# Side-chain replacements in a minibinder against a Buchnera deaminase

The target was 2-iminobutanoate/2-iminopropanoate deaminase from Buchnera aphidicola.

Target sequence: MFKKKNTVRKLFGPYSPIIKTDNLFFLSGQIPVNATTGIIPQGVNEQTTLILENIYILLKKNKLKLKNIVKITIFTTKMDKLNEINLSYKKFFKKNNIRYPARSCIGVSQLPKNVAIEIEAVASLSVE

Starting binder sequence: QELEEVDEDTFRILLRQFRLFVEENRGLSDAELRRFAADGSSPMLPETAERFLREADEVIAEVRAQ

All structures and changes in binding described here were predicted by a computational model, not measured.

## D9E/T10E/G40F

In the starting binder, D9 hydrogen-bonded to target Y56 and paired with target K60, T10 rested against target I57, and G40 grazed target T36. With D9E/T10E/G40F, the modelled interface deteriorated. E9 kept the aspartate's bonds, E10 added a salt bridge to target K61, and F40 reached target R9, T36 and T37. However, the binder shifted and its Q17 lost a hydrogen bond to target N34, possibly to accommodate the bulky ring.

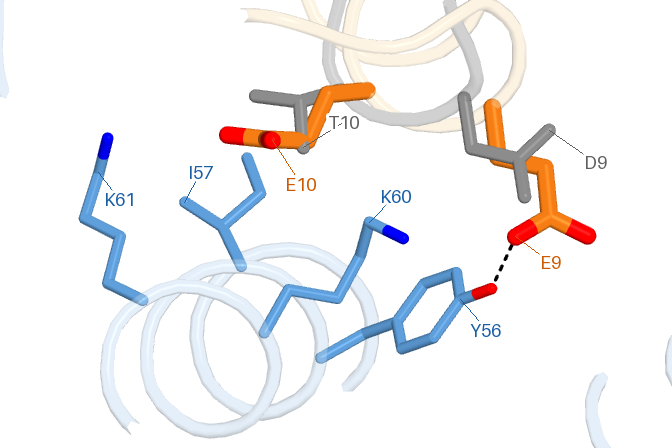
D9E/T10E near target Y56, I57, K60 and K61, with old side chains gray, new ones orange and target residues blue. Here and below, any dashes link polar atoms that lie close in one sampled model; the text counts only contacts that most of the models share.

## T10I/Q17Y/S42T

Binder T10 touched target I57, Q17 hydrogen-bonded to target N34, E53 and N54, and S42 had no stable partner. T10I/Q17Y/S42T made the modelled interface deteriorate sharply. No reliable binding arrangement emerged, perhaps because tyrosine could not fit the glutamine's polar site.

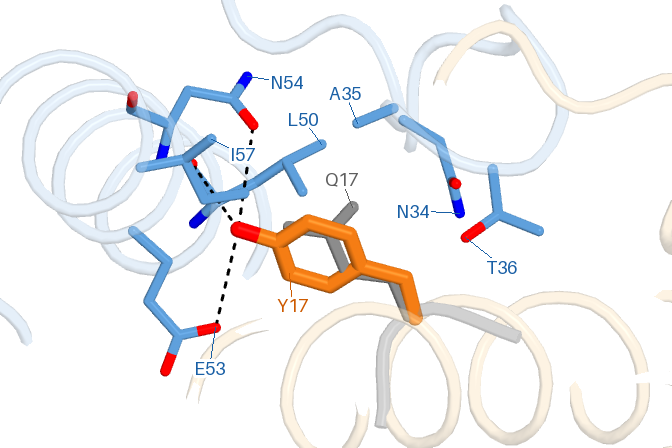
Q17Y beside target N34, L50, E53 and N54.

## T10E/D39E

T10E/D39E changed the threonine lying on target I57 and an aspartate that only brushed target T36. The modelled interface improved greatly, and this design became the parent sequence.

E10 still lay against target I57 and formed a salt bridge with target K61, while E39 made no lasting contact. The binder shifted, bringing L14 against target A35 and giving L14 and Q17 backbone hydrogen bonds to target T36 and N34, respectively; the latter displaced Q17's earlier bond there. Glutamate plausibly suited position 10 because its methylene groups could cover isoleucine while its charge reached lysine. Neither replacement was tested alone, however, and T10E had not sufficed alongside D9E/G40F.

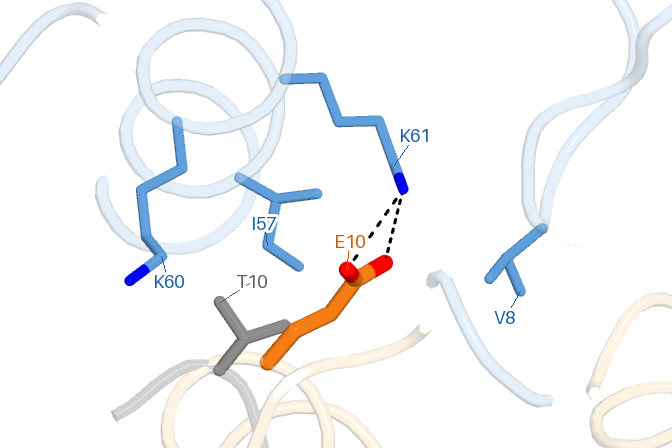
T10E with target I57, K60 and K61.

## E5Q/F36L/F52D

Binder E5 skirted target K61, F36 covered target T37 and I39, and F52 met target T36. After E5Q/F36L/F52D, the modelled interface deteriorated severely. The binder could not be placed with confidence; losing both aromatic rings, one to a charged group, may have disturbed packing between its helices as well as against the target.

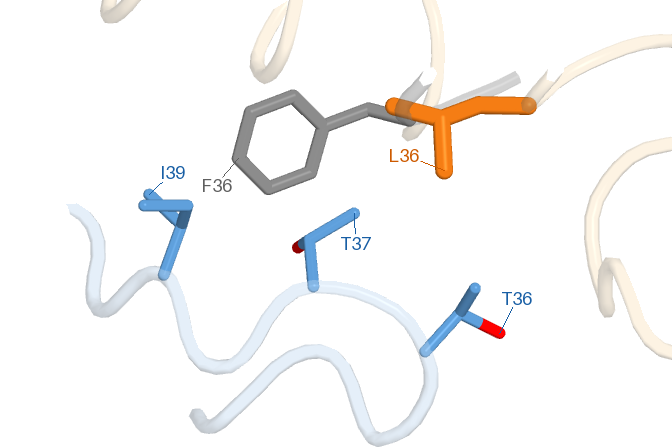
F36L next to target T36, T37 and I39.

## L20A/V22A/P43F

Binder L20 lay against target P41 and E46, V22 had no regular partner, and P43 grazed target T7. The modelled interface improved with L20A/V22A/P43F, which joined T10E/D39E in the parent sequence.

A20 touched only target E46, A22 remained uninvolved, and F43 leaned on target R9. The binder moved again, so that E4 and E10 formed salt bridges with target R9 and F21 reached target F2. The smaller residue at position 20 may have allowed this movement, while the new ring offered arginine a broad packing surface.

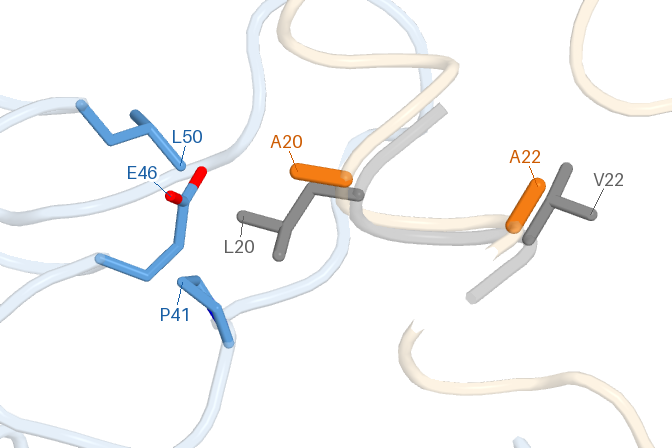
L20A/V22A with target P41, E46 and L50.

## L14I/E24W

Binder L14 engaged target A35 and T36, while E24 touched target P41 and hydrogen-bonded to the backbone of target Q42. L14I/E24W caused a large deterioration of the modelled interface, leaving no dependable structure. Isoleucine branches closer to the backbone, and tryptophan lacks glutamate's hydrogen-bond acceptors; either difference could have spoiled the fit.

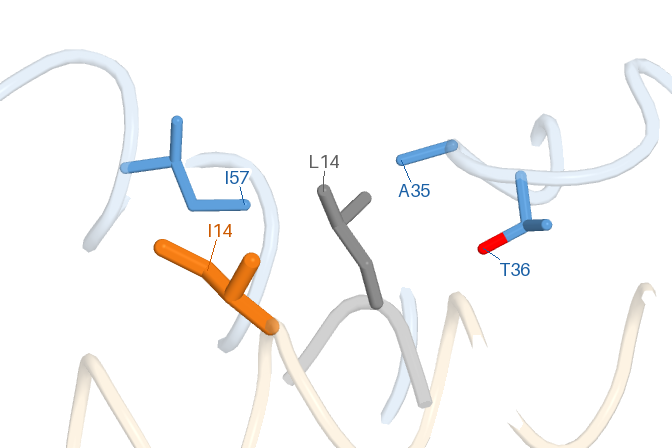
L14I superimposed on the parent's pose, near target A35, T36 and I57.

## E10W/I13V/F21Q

Binder E10 paired with target R9 and K61, I13 sat against target E53, Y56 and I57, and F21 covered target F2, T37 and I39. Under E10W/I13V/F21Q, the modelled interface deteriorated markedly. V13 kept the same neighbours, but W10 offered packing without salt bridges, and Q21 hydrogen-bonded to target T37 while losing target F2. Binder L14 also disengaged. The new contacts apparently could not make up for lost charge pairing and nonpolar packing.

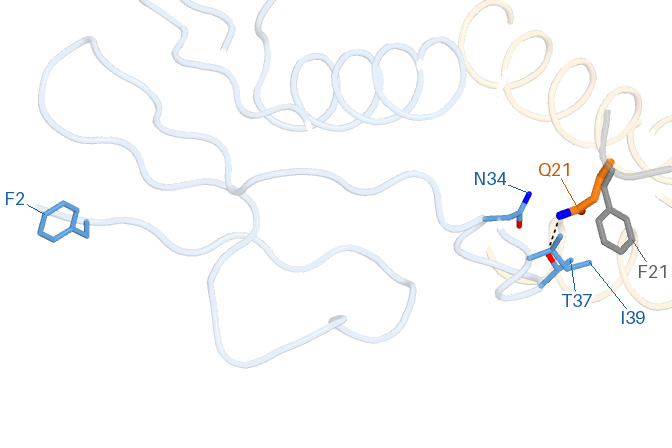
F21Q among target F2, N34, T37 and I39.

## A20L/T48S

A20L/T48S restored leucine where alanine touched target E46 and altered a third-helix threonine with no stable target contact. The modelled interface deteriorated substantially. L20 regained target P41, but binder E24 lost its hydrogen bond to the backbone of target Q42. Leucine probably crowded this end of the helix, although an indirect effect of S48 could not be excluded.

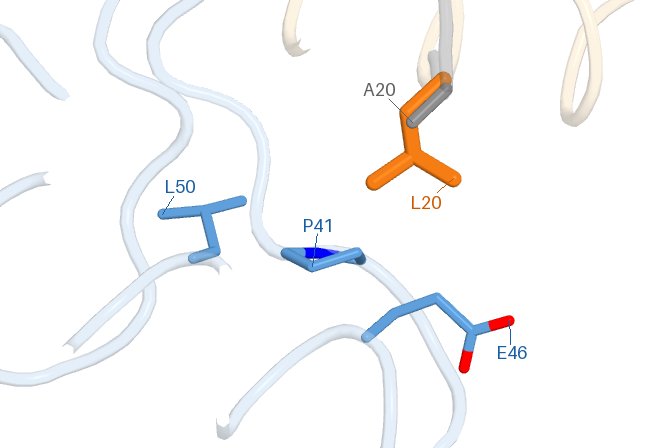
A20L beside target P41, E46 and L50.

## F36L/S41A/F43H

Binder F36 contacted target F2, T37 and I39, S41 had no consistent partner, and F43 rested on target R9. With F36L/S41A/F43H, the modelled interface deteriorated. H43 stayed against target R9 and added a hydrogen bond, but L36 made only glancing contacts and binder F21 lost target F2. Leucine seemed too small to fill the space that the ring had occupied.

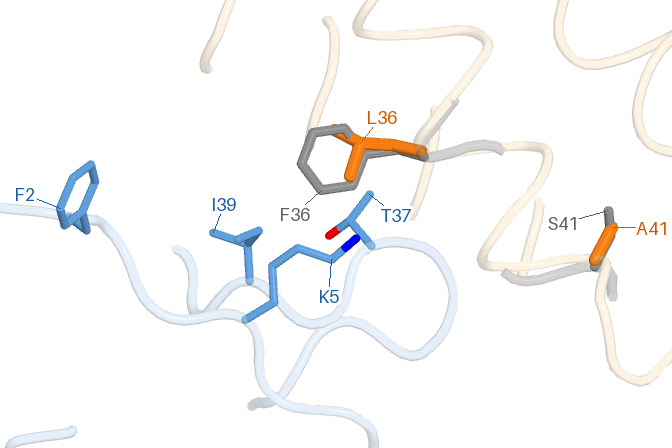
F36L/S41A with target F2, K5, T37 and I39.

## E10W/Q17R/F18L

E10W/Q17R/F18L replaced the glutamate bridging target R9 and K61, the glutamine bonded to target N34, A35, E53 and N54, and a phenylalanine on target T36. The modelled interface deteriorated steeply, and the binder's position became uncertain. Tryptophan could not supply the salt bridges, and arginine, whose side chain donates hydrogen bonds but does not accept them, was probably a poor substitute for glutamine.

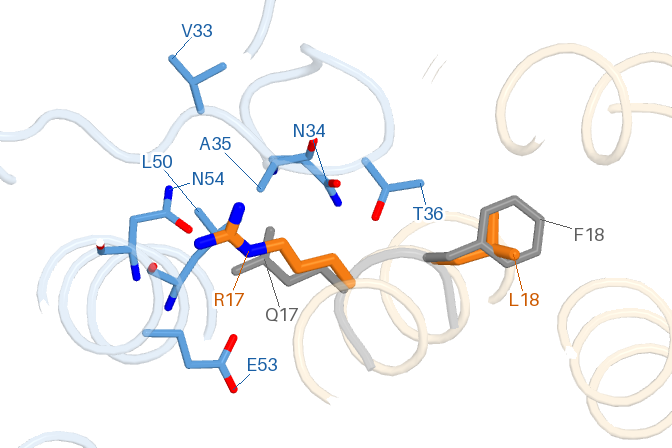
Q17R/F18L overlaid on the parent's pose, with target N34, T36, E53 and N54.

## F21D/L28A/E39N

Binder F21 lay across target F2, T37 and I39, loop residue L28 met target M1 and F2, and E39 had no lasting contact. A pronounced deterioration of the modelled interface followed F21D/L28A/E39N. Although D21 hydrogen-bonded to target N34 and T37, neither it nor A28 reached target F2, and binder D9 and L14 lost packing. Hydrophobic coverage thus appeared more valuable here than extra polar bonds.

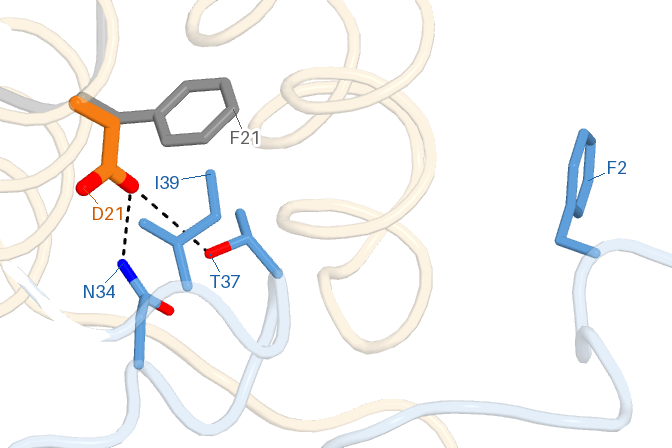
F21D near target F2, N34, T37 and I39.

## E4R/L14A/E39D

Binder E4 formed salt bridges with target R9 and K61, L14 engaged target A35 and T36, and E39 had no fixed partner. The modelled interface deteriorated strongly with E4R/L14A/E39D. R4 brought a positive charge near target K61, binder E10 lost its salt bridges, and A14 retained only the backbone hydrogen bond. Repulsion and reduced packing may both have contributed.

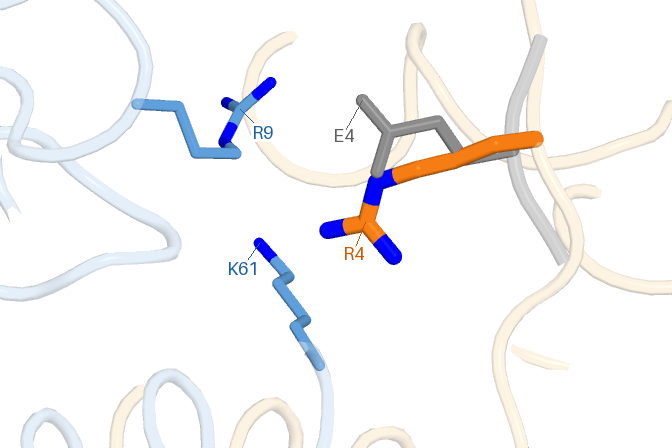
E4R with target R9 and K61.

## E4D/Q17Y

E4D/Q17Y shortened the acid paired with target R9 and K61 and placed a ring at the glutamine site between target N34 and N54. The modelled interface deteriorated drastically, and no credible complex was obtained. Q17Y had now accompanied this result in different backgrounds, suggesting a need for the slender amide, though aspartate's shorter reach could also have mattered.

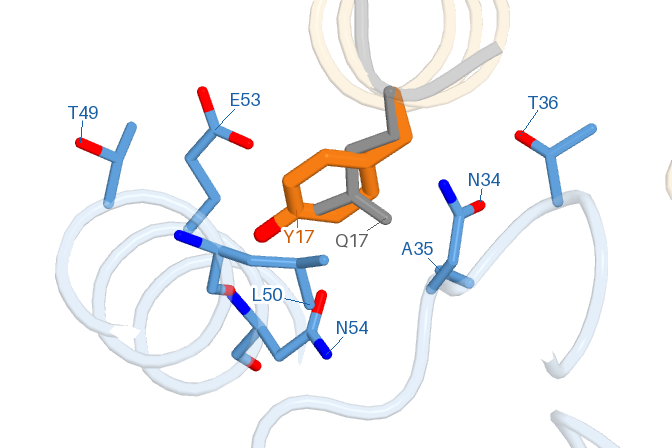
Q17Y mapped onto the parent's pose, among target N34, L50, E53 and N54.

## R16L/N25L/F43D

Binder R16 paired with target E46 and E53, N25 touched target F2, and F43 lay on target R9. After R16L/N25L/F43D, the modelled interface deteriorated greatly. The new contacts could not be established, but removing the positive charge opposite the target's glutamates was a plausible cause, as was losing the ring at position 43.

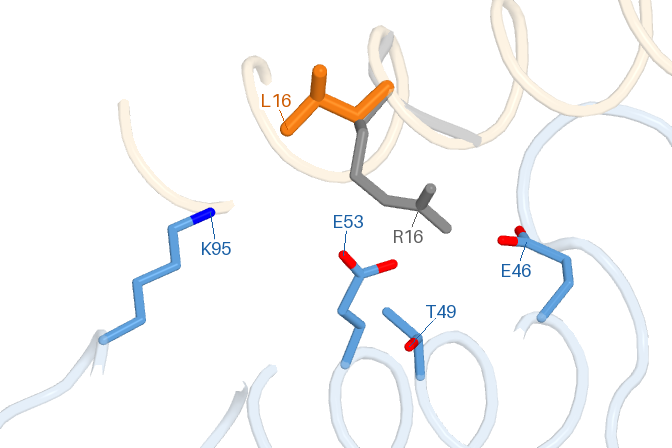
R16L placed on the parent's pose, near target E46, T49 and E53.

## L14D/L28K

Binder L14 sat against target A35, and L28 against target M1 and F2. L14D/L28K gave both positions a charge, and the modelled interface deteriorated severely. No trustworthy placement was found, consistent with the cost of stripping water from charged groups to set them against nonpolar surfaces.

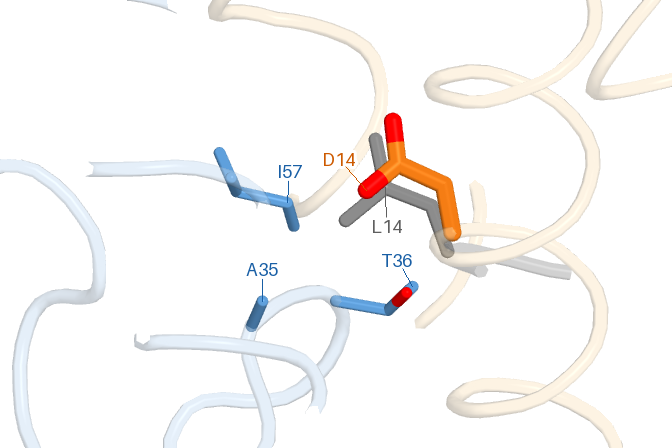
L14D superimposed on the parent's pose, beside target A35, T36 and I57.

## F21Q/E39W

F21Q/E39W exchanged the ring covering target F2, T37 and I39 and a glutamate without a stable partner. The modelled interface deteriorated sharply. W39 reached target V8, but Q21 lost target F2, binder L14 disengaged, and binder D9 no longer lay against target Y56. Similar losses had accompanied the earlier polar replacements of F21, suggesting that its ring helped seat the whole first helix.

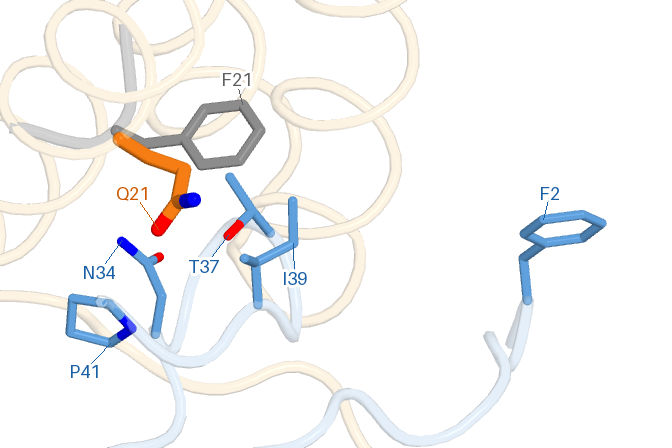
F21Q with target F2, T37, I39 and P41.

## D7K/F36A/F52Y

Binder D7 paired with target K60, F36 covered target F2, T37 and I39, and F52 met target T36. D7K/F36A/F52Y made the modelled interface deteriorate markedly. Neither K7 nor A36 held a contact, Y52 only brushed target T36, and binder L14 and F18 lost their links to that threonine. The charge reversal and the missing ring probably loosened separate parts of the interface.

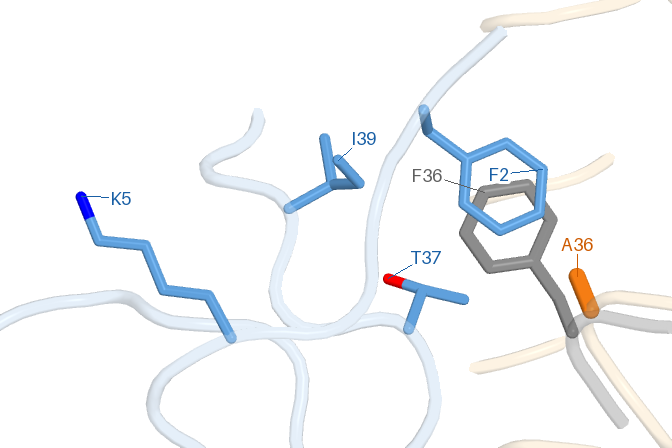
F36A near target F2, K5, T37 and I39.

## A20L/E39D

Binder A20 touched target E46, whereas E39 had no persistent contact. With A20L/E39D, the modelled interface deteriorated substantially. L20 again reached target P41 and D39 gained a salt bridge to target K5, but binder F36 lost target F2. The contacts did not readily explain so large a change, although the shared outcome with A20L/T48S pointed toward leucine's bulk.

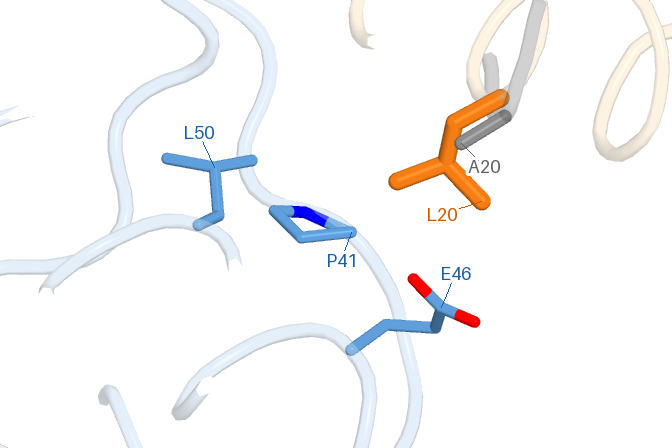
A20L alongside target P41, E46 and L50.

## The resulting design and the target's preferences

The best design carried T10E/L20A/V22A/D39E/P43F. Its interface was confidently predicted and, in the model, greatly improved over the start.

Final binder sequence: QELEEVDEDEFRILLRQFRAFAEENRGLSDAELRRFAAEGSSFMLPETAERFLREADEVIAEVRAQ

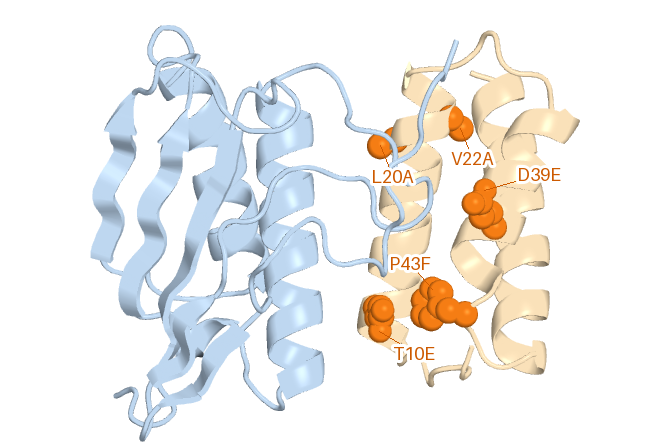
The whole final complex, with the target pale blue, the binder pale orange and side chains differing from the start as orange spheres.

The predictions favored an interface carried by the binder's first helix and adjoining loops. Acidic residues at binder positions 4, 7, 9 and 10 complemented target R9, K60 and K61, while arginine at 16 matched target E46 and E53. Glutamine at 17 supplied central hydrogen bonds, supported by nonpolar I13 and L14. Small alanine at 20 appeared preferable to leucine, with glutamate at 24 reaching the target backbone.

The model also favored phenylalanines at binder positions 21 and 36, with leucine at 28, over the patch formed by target M1, F2, T37 and I39. Further rings at 18 and 52 met target T36, and one at 43 met target R9.

Designs fared worse in the predictions when they put positive charge at binder positions 4 or 7, larger residues at 17 or 20, polar groups at 14, 21 or 28, or smaller side chains at 36. Because replacements always came in combination, these preferences for individual positions remained inferences.